The target was a virion protein.

Target sequence: MVELGYFSKTWVVDVTAASDVFANPGNGQTFMLRADRKIHIARSVDNNAEATTGDCLLLADEPASFAMEVGGSIAFILADGETDGKIFITQVN

Starting antibody Fv, numbered sequentially along each chain: VH: QVQLQESGPGLVKPSQTLSLSCTVSGGSISDDDYVWSWIRQYPGKGLEWIGYILASGVTAYNPSLKSRITISQHTSENQFSLKLNSVTVADTAVYYCARGDYQYYYNGGKMIWGQGTMVTVSS VL: QSVLTQPPSASGSPGQSVTISCTGTSSDIRRIRYVSWYQHHPGKAPKLIISEDNKRPSGVPDRFSGSKSGNTASLTVSGLQAEDEAEYYCSSRVSNRELVFGGGTKLTVL

Computed backbone of the complex, before any changes:
């Protein structure tokens, strides 16, 4: 659930069949994520996380809110059968 | 206007650690819109990305060099640094620091480059 | 080997057009993303001339253009001038945390 606040910045990253990460760029701690494909996600306390198709599933165009520690990251990978897509990550203040 | 300037020794002996610093003026290395990068150019060859550091302190490194690299931020001096361990003659290159764009991934890593510093690895 | 393959050299006469290619791997795992092009005159800092495959930063002449189709990006320099003689590098991300450069193309103006 997105808390009431201000949407300050949005990053756009690619999601593919290979696991990849979005690292916290600064000191923000609350983010909203939307992917244009079905993806699996996993949070990590560092930048070496890996997502697998056994991790939490996020459906296409369903926004999700999450906390991310300073120094943390979120890993993601396409669900089976998906083509390459984009993830929109917005910092919520 | 943001400017970047590399500094460090021009000559390093094999097996030692190469240490370089990049001083940023006209901007802040705490700006979370950007990544703070190191790139090198071998004599007569192309450019090789070494790695970057975010304002958060998170780093990303070229996998071929990862085991030897440390990139650090020094916020009070508005500097970021490169350490490359266990150097060989193959690490002889011009080393650049640069600012890349993190916030708008598809607006292309609008890199602003330093002037570069030549580092020779030789006995 | 570089992940991005460029021809090592290119040449043209003043007023002509030259196209420099930049080809990424066909691997699904490390497909190239948006391509940037840098112009590098010896002794100077590299300068960004194209970002996001085809966008020119302010101050870059409109005779520089970029395009991408599949895993191949192209830089075209039209109306070739003597000052265009330089090395040209393409760059792209192959993941959200790994950047690569092409091997560079030495452009000679005849």
């Amino acid at each position: 659930m997105v808390e009431l606040g201000y949407f300050s910045k949005t990053w756009v990253v690619d999601v593919t069949a290979a696991s990849d990460v979005f690292a916290n760029p600064g000191n923000g701690q609350t983010f909203m994520l939307r992917a244009d494909r079905k993806i699996h996600i996993a949070r990590s306390v560092d930048n070496n996380a890996e997502a697998t198709t056994g991790d939490c599933l996020l459906l296409a165009d369903e926004p999700a809110s999450f906390a991310m520690e300073v120094g943390g990251s979120i890993a993601f990978i396409l669900a089976d059968g998906e083509t390459d897509g984009k993830i929109f990550i917005t910092q919520v203040n | 206007q943001v400017q970047l300037q590399e500094s460090g020794p021009g000559l390093v002996k094999p097996s030692q650690t190469l240490s370089l610093s990049c001083t940023v003026s006209g901007g802040s290395i705490s700006d979370d819109d950007y990544v703070w990068s190191w790139i090198r150019q071998y004599p007569g060859k192309g450019l090789e990305w070494i790695g970057y550091i975010l304002a958060s302190g998170v780093t990303a490194y070229n996998p071929s060099l990862k085991s030897r690299i440390t990139i650090s931020q020094h916020t009070s001096e508005n500097q970021f640094s490169l350490k490359l361990n266990s150097v060989t003659v193959a690490d002889t290159a011009v080393y650049y620091c640069a600012r890349g764009d993190y916030q708008y991934y598809y607006n292309g890593g609008k890199m602003i480059w330093g002037q570069g510093t030549m580092v020779t690895v030789s006995s | 080997q570089s992940v991005l393959t460029q021809p090592p050299s290119a040449s043209g006469s003043p007023g002509q057009s030259v196209t420099i290619s930049c080809t990424g791997t066909s691997s699904d795992i490390r497909r190239i993303r948006y391509v940037s092009w840098y112009q590098h005159h010896p002794g100077k800092a590299p300068k960004l001339i194209i970002s996001e495959d085809n966008k020119r930063p302010s101050g870059v002449p409109d005779r520089f253009s970029g395009s991408k189709s599949g895993n191949t990006a192209s830089l075209t320099v039209s109306g070739l001038q003597a000052e265009d003689e330089a090395e040209y590098y393409c760059s792209s991300r192959v993941s959200n945390r790994e950047l690569v450069f092409g091997g560079g193309t030495k452009l000679t103006v005849l």

Every structure and binding outcome here was computed rather than measured.

## Mutant 1

Following heavy S56Y+Y106R and light I29M, the binder was predicted to bind far less tightly than the starting template. Heavy S56 had hydrogen-bonded to the backbone of target N24 and P25, and heavy Y106 had rested on target V12. The mutant found no reliable pose, leaving the cause uncertain, though tyrosine may have crowded the serine's site.

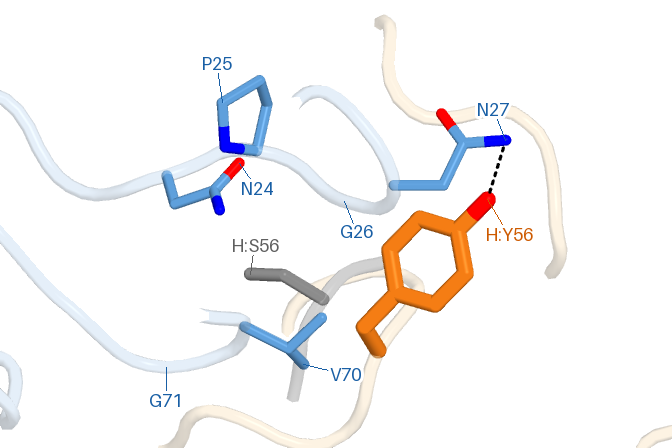
Heavy S56Y near target N24, P25 and G26, with the old side chain gray, the new orange and target residues blue. Throughout, dashed lines are the polar contacts of just the one model drawn; the text counts only contacts that most of the models share.

## Mutant 2

With heavy N107Y and light R93K, predicted affinity increased, and this mutant became the template. Neither new side chain gripped the target, although light K93 grazed target D14. Nearby, light Y34 gained a hydrogen bond to D14, while light N96 lost one to target D20. These shifts did not clearly explain the gain.

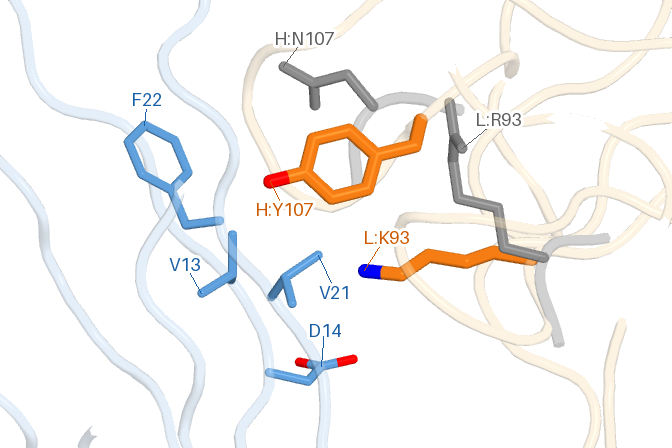
Heavy N107Y and light R93K near target V13 and D14, with the old binder overlaid on the new pose.

## Mutant 3

Against the target, heavy Y105W+Y106F+M111L was predicted to outperform the template, and replaced it. Heavy position 105 surrendered its hold on target V12 and K86, but heavy F106 settled against target W11, V13 and F22, and heavy Y107 bonded to the V12 backbone. Heavy L111 made no lasting contact. Phenylalanine plausibly suited this hydrophobic patch, having no hydroxyl to bury, although its contribution was not isolated.

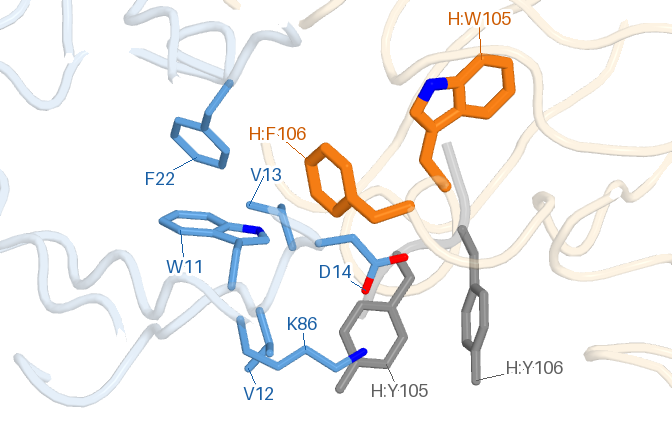
Heavy Y105W+Y106F beside target W11, V12, V13 and F22.

## Mutant 4

Light S95T+R97Y sent predicted binding sharply downward, and the template stood. Light R97 had formed a salt bridge with target E50 and a hydrogen bond to the target N47 backbone. Tyrosine kept only the packing on target V21, so losing the long, charged side chain probably mattered. Light position 95 merely brushed target D20 throughout.

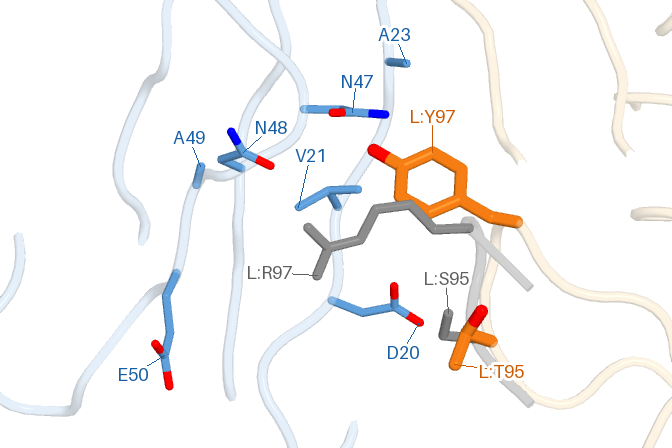
Light S95T+R97Y among target D20, V21, N47 and E50.

## Mutant 5

After heavy A60Q and light N96H, the binder was expected to hold far less tightly, and both edits were dropped. Light N96 had hydrogen-bonded to target D20 and the V21 backbone, whereas histidine scarcely reached D20. The ring presumably could not reproduce the small amide's geometry. Heavy position 60 remained peripheral.

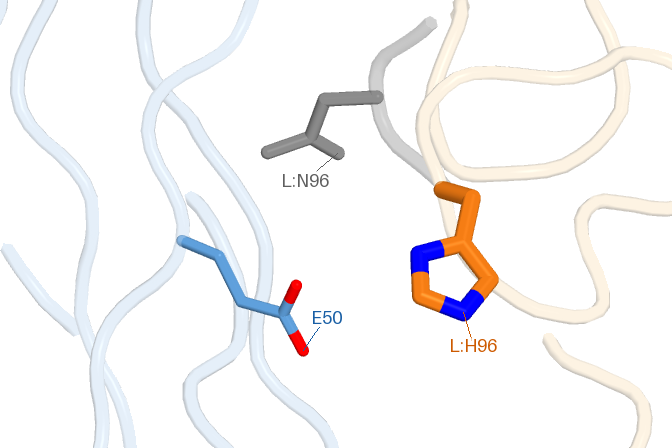
Light N96H and target E50, with the old binder overlaid on the new pose.

## Mutant 6

Heavy G100S+Y104D raised modelled affinity and became the template. Neither position contacted the target steadily before or afterward. However, heavy Q103 gained packing on target W11 and a hydrogen bond to the V12 backbone, and heavy Y107 bonded to target K86. The edits may have worked indirectly, by adjusting the shape of CDR-H3.

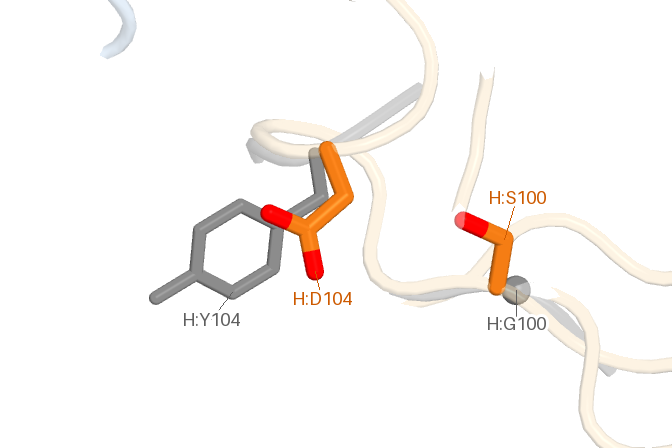
Heavy G100S+Y104D, with no target residue near enough to draw.

## Mutant 7

The variant with heavy Y52T and light Y34K performed worse than the template in prediction and was set aside. Heavy Y52 had hydrogen-bonded to target N47, and light Y34 to target D14. Neither replacement held a contact. Threonine was probably too short, and lysine's complementary charge did not secure a salt bridge with D14.

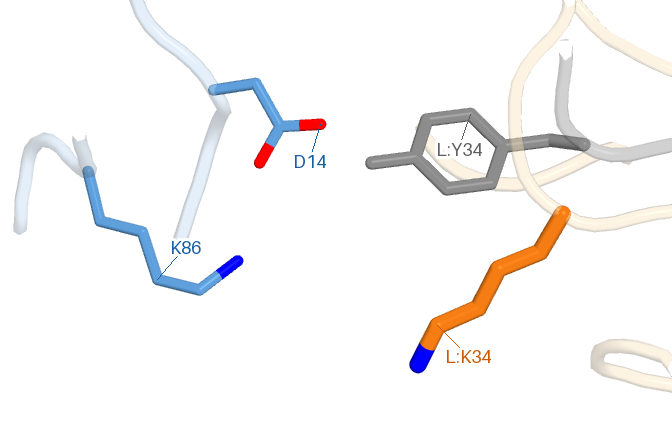
Light Y34K near target D14 and K86.

## Mutant 8

For heavy A55W and light R97Q, computed binding moved downward, leaving the template unchanged. Tryptophan lost the backbone hydrogen bond between heavy A55 and target P25, only skimming that loop. Light Q97 still packed on target V21 and bonded to N47, but, like tyrosine earlier, had no charge to pair with target E50. Either loss could have contributed.

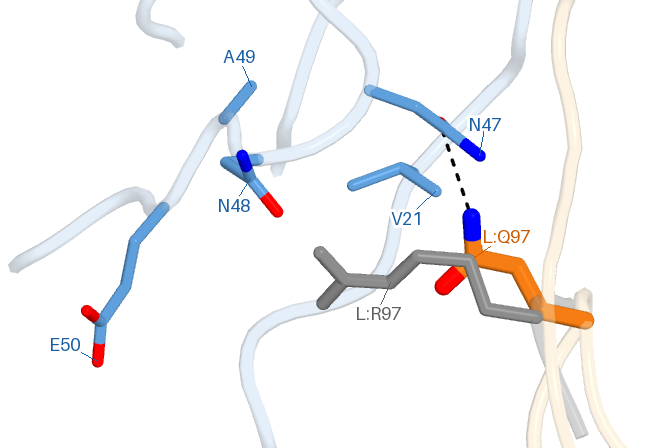
Light R97Q beside target V21, N47 and E50.

## Mutant 9

Following heavy T59S+Q103V, the binder was predicted to bind less tightly and was not kept. Heavy S59 preserved the bond to target N47, which came from its backbone. Heavy V103 packed on target K9 and W11 but lacked glutamine's hydrogen bond to the V12 backbone, a likely cost of removing the amide. New salt bridges elsewhere did not compensate.

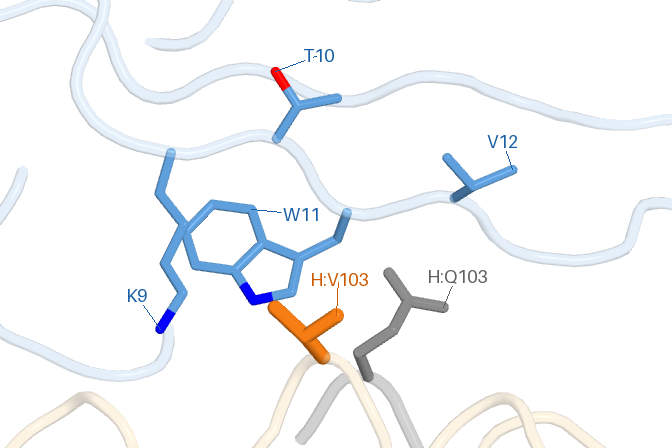
Heavy Q103V against target K9, W11 and V12.

## Mutant 10

With heavy D33E+Q103R and light N96R, predicted affinity fell far below that of the template, which was retained. Heavy E33, though still acidic, lost the salt bridge to target K9. Heavy R103 kept only its packing on target W11, and light R96 only its backbone bond to target D20. Side-chain geometry seemed to matter more than charge alone.

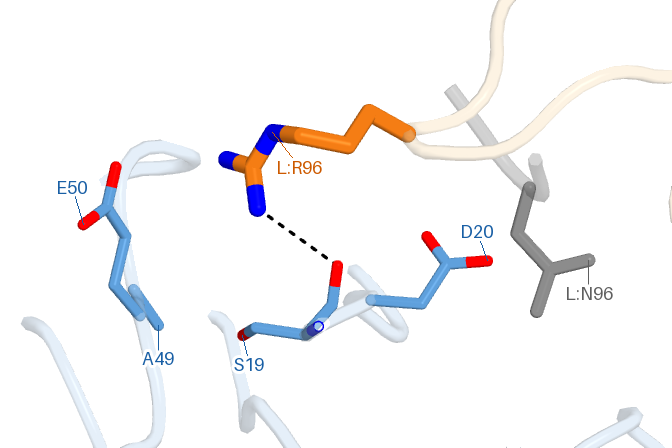
Light N96R near target D20 and E50, with the old binder overlaid on the new pose.

## Mutant 11

Heavy D32R+D33R with light R33F was predicted to perform worse than the template and was discarded. Heavy R32 stayed on target P25 and bonded to Q91, but reversing the charge at heavy 33 removed the salt bridge with target K9, the likeliest cost. Light F33 lost only a glancing contact with target T16.

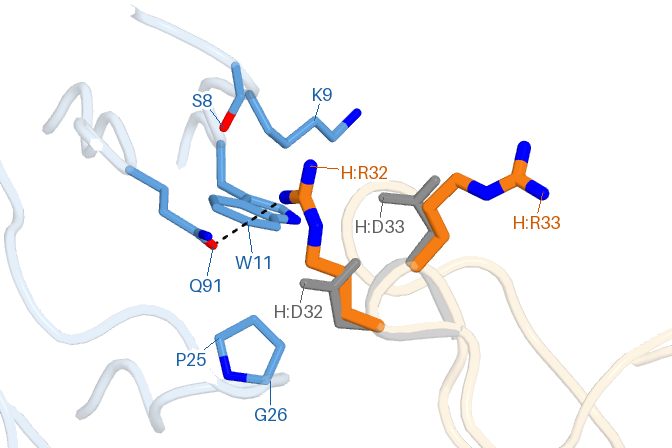
Heavy D32R+D33R near target K9, P25 and Q91.

## Mutant 12

Heavy Y102W+Q103L with light R33H drove modelled binding steeply downward, and the template remained. Heavy Y102 had nestled among target W11, F22 and P25 while hydrogen-bonding to the A23 backbone. Tryptophan, larger and without a hydroxyl, lost both F22 and that bond. Heavy L103 let go of target V12, and light H33 had no steady partner.

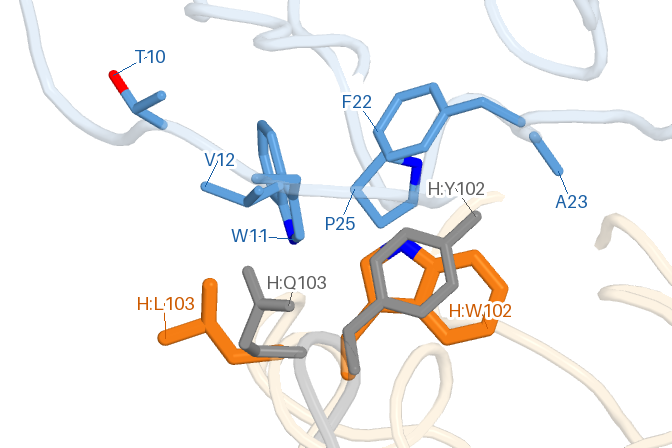
Heavy Y102W+Q103L among target W11, V12, F22 and A23.

## Mutant 13

After heavy S56M+F106Q, the binder was expected to bind far less tightly, and neither edit was adopted. Heavy M56 packed on target G26, N27 and V70 but lost serine's hydrogen bonds. Heavy L54 and A55 also released target P25, suggesting that the added bulk displaced the loop. Polar heavy Q106 kept only target V13 from the hydrophobic patch.

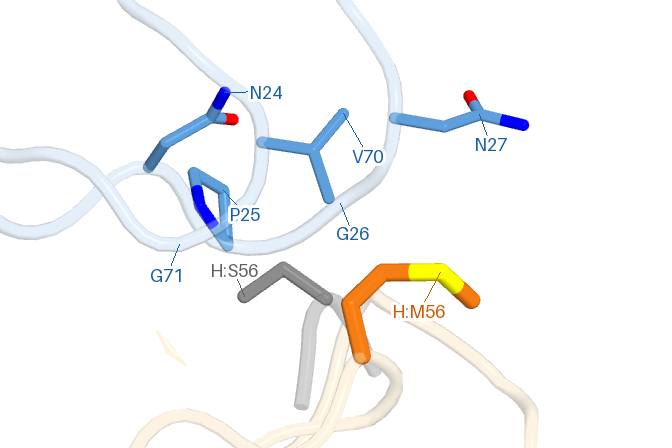
Heavy S56M near target P25, G26, N27 and V70.

## Mutant 14

Heavy L54V+S56N+F106A greatly decreased computed affinity, so the template stayed. Heavy N56 bonded to the backbone of target N24 and G26 but lost the backbone bond to P25. The shorter heavy V54 no longer reached target A23, and heavy A106 abandoned W11, V13 and F22. Lost hydrophobic packing probably contributed.

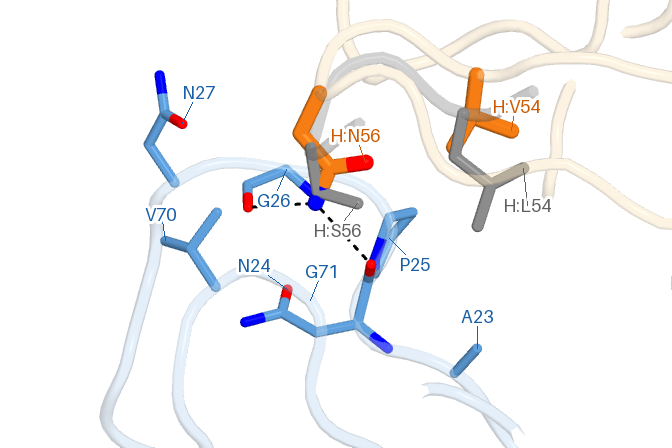
Heavy L54V+S56N beside target A23, N24, P25 and G26.

## Mutant 15

Heavy S56G+Y107D was predicted to perform about on par with the template, which was kept. Heavy G56 lost the bond to target N24 but preserved the backbone bond to P25, suggesting that smallness mattered more here than the hydroxyl. Heavy D107 gave up tyrosine's contacts with target V12, D14 and K86. The contacts did not explain why this cost so little.

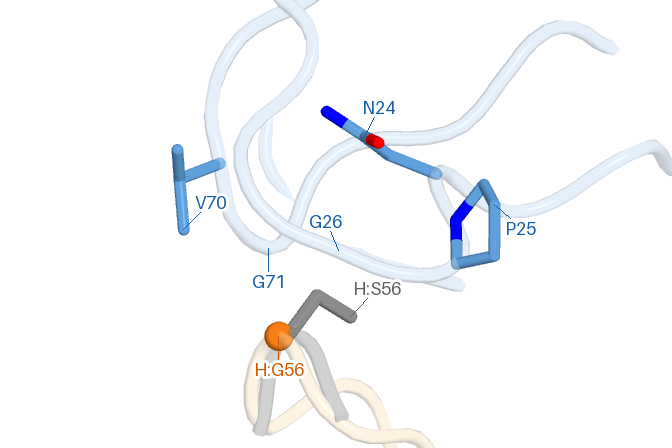
Heavy S56G near target N24, P25 and G26.

## Mutant 16

For heavy Y102W+Q103Y, predicted binding turned sharply downward, and the template held. Heavy W102 retained only target P25, again losing F22 and the bond to A23. Heavy Y103 stayed on target W11 but traded the hydrogen bond to V12 for one to the T10 backbone. The two enlarged side chains probably fitted this surface poorly.

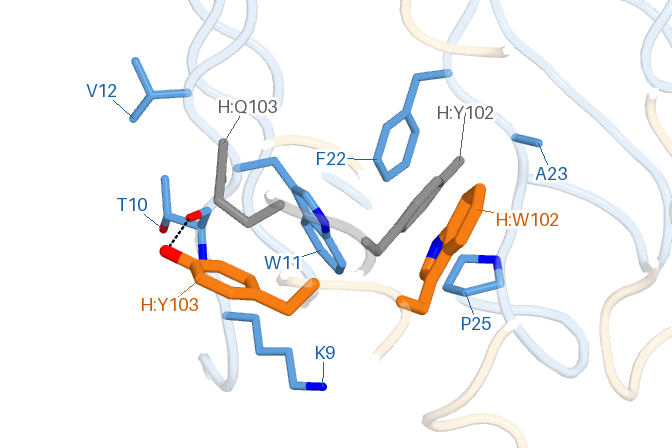
Heavy Y102W+Q103Y among target T10, W11, F22 and P25.

## The final design

The best design was mutant 6, predicted to bind far better than the start, with a confidently modelled interface. It carried heavy G100S+Y104D+Y105W+Y106F+N107Y+M111L and light R93K.

Final sequence: VH: QVQLQESGPGLVKPSQTLSLSCTVSGGSISDDDYVWSWIRQYPGKGLEWIGYILASGVTAYNPSLKSRITISQHTSENQFSLKLNSVTVADTAVYYCARSDYQDWFYGGKLIWGQGTMVTVSS VL: QSVLTQPPSASGSPGQSVTISCTGTSSDIRRIRYVSWYQHHPGKAPKLIISEDNKRPSGVPDRFSGSKSGNTASLTVSGLQAEDEAEYYCSSKVSNRELVFGGGTKLTVL

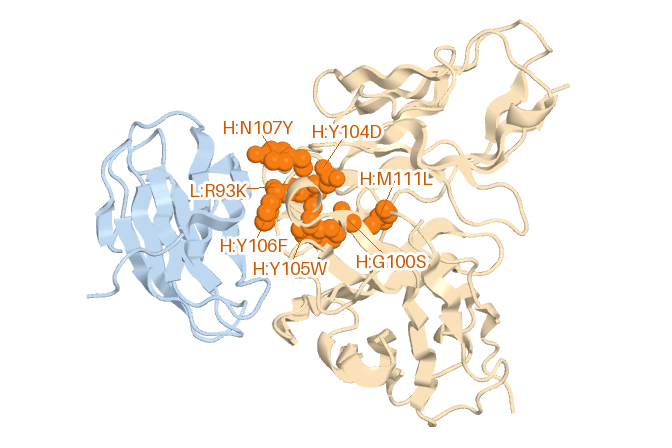
The whole complex, with the target pale blue, the binder pale orange and the changed side chains as orange spheres.

## What the target wanted

Although edits were never tested singly, the predictions favored aromatics of the right size on the target's hydrophobic face: heavy Y102 against W11, F22 and P25, and heavy F106 against W11, V13 and F22. Along the target's N24–G26 loop, they favored heavy L54 for packing, alanine at heavy 55, and serine or glycine at heavy 56.

The preferred polar pairings were heavy D33 with target K9, heavy Q103 with the target V12 backbone, heavy Y52 with target N47, light Y34 with target D14, light N96 with target D20, and light R97 with target E50. Heavy Y107 appeared replaceable despite its contacts.

The predictions argued against bulk at heavy 55 and 56, tryptophan at heavy 102, small or polar residues at heavy 106, a neutral residue at light 97, and replacing the well-placed amides at heavy 103 and light 96.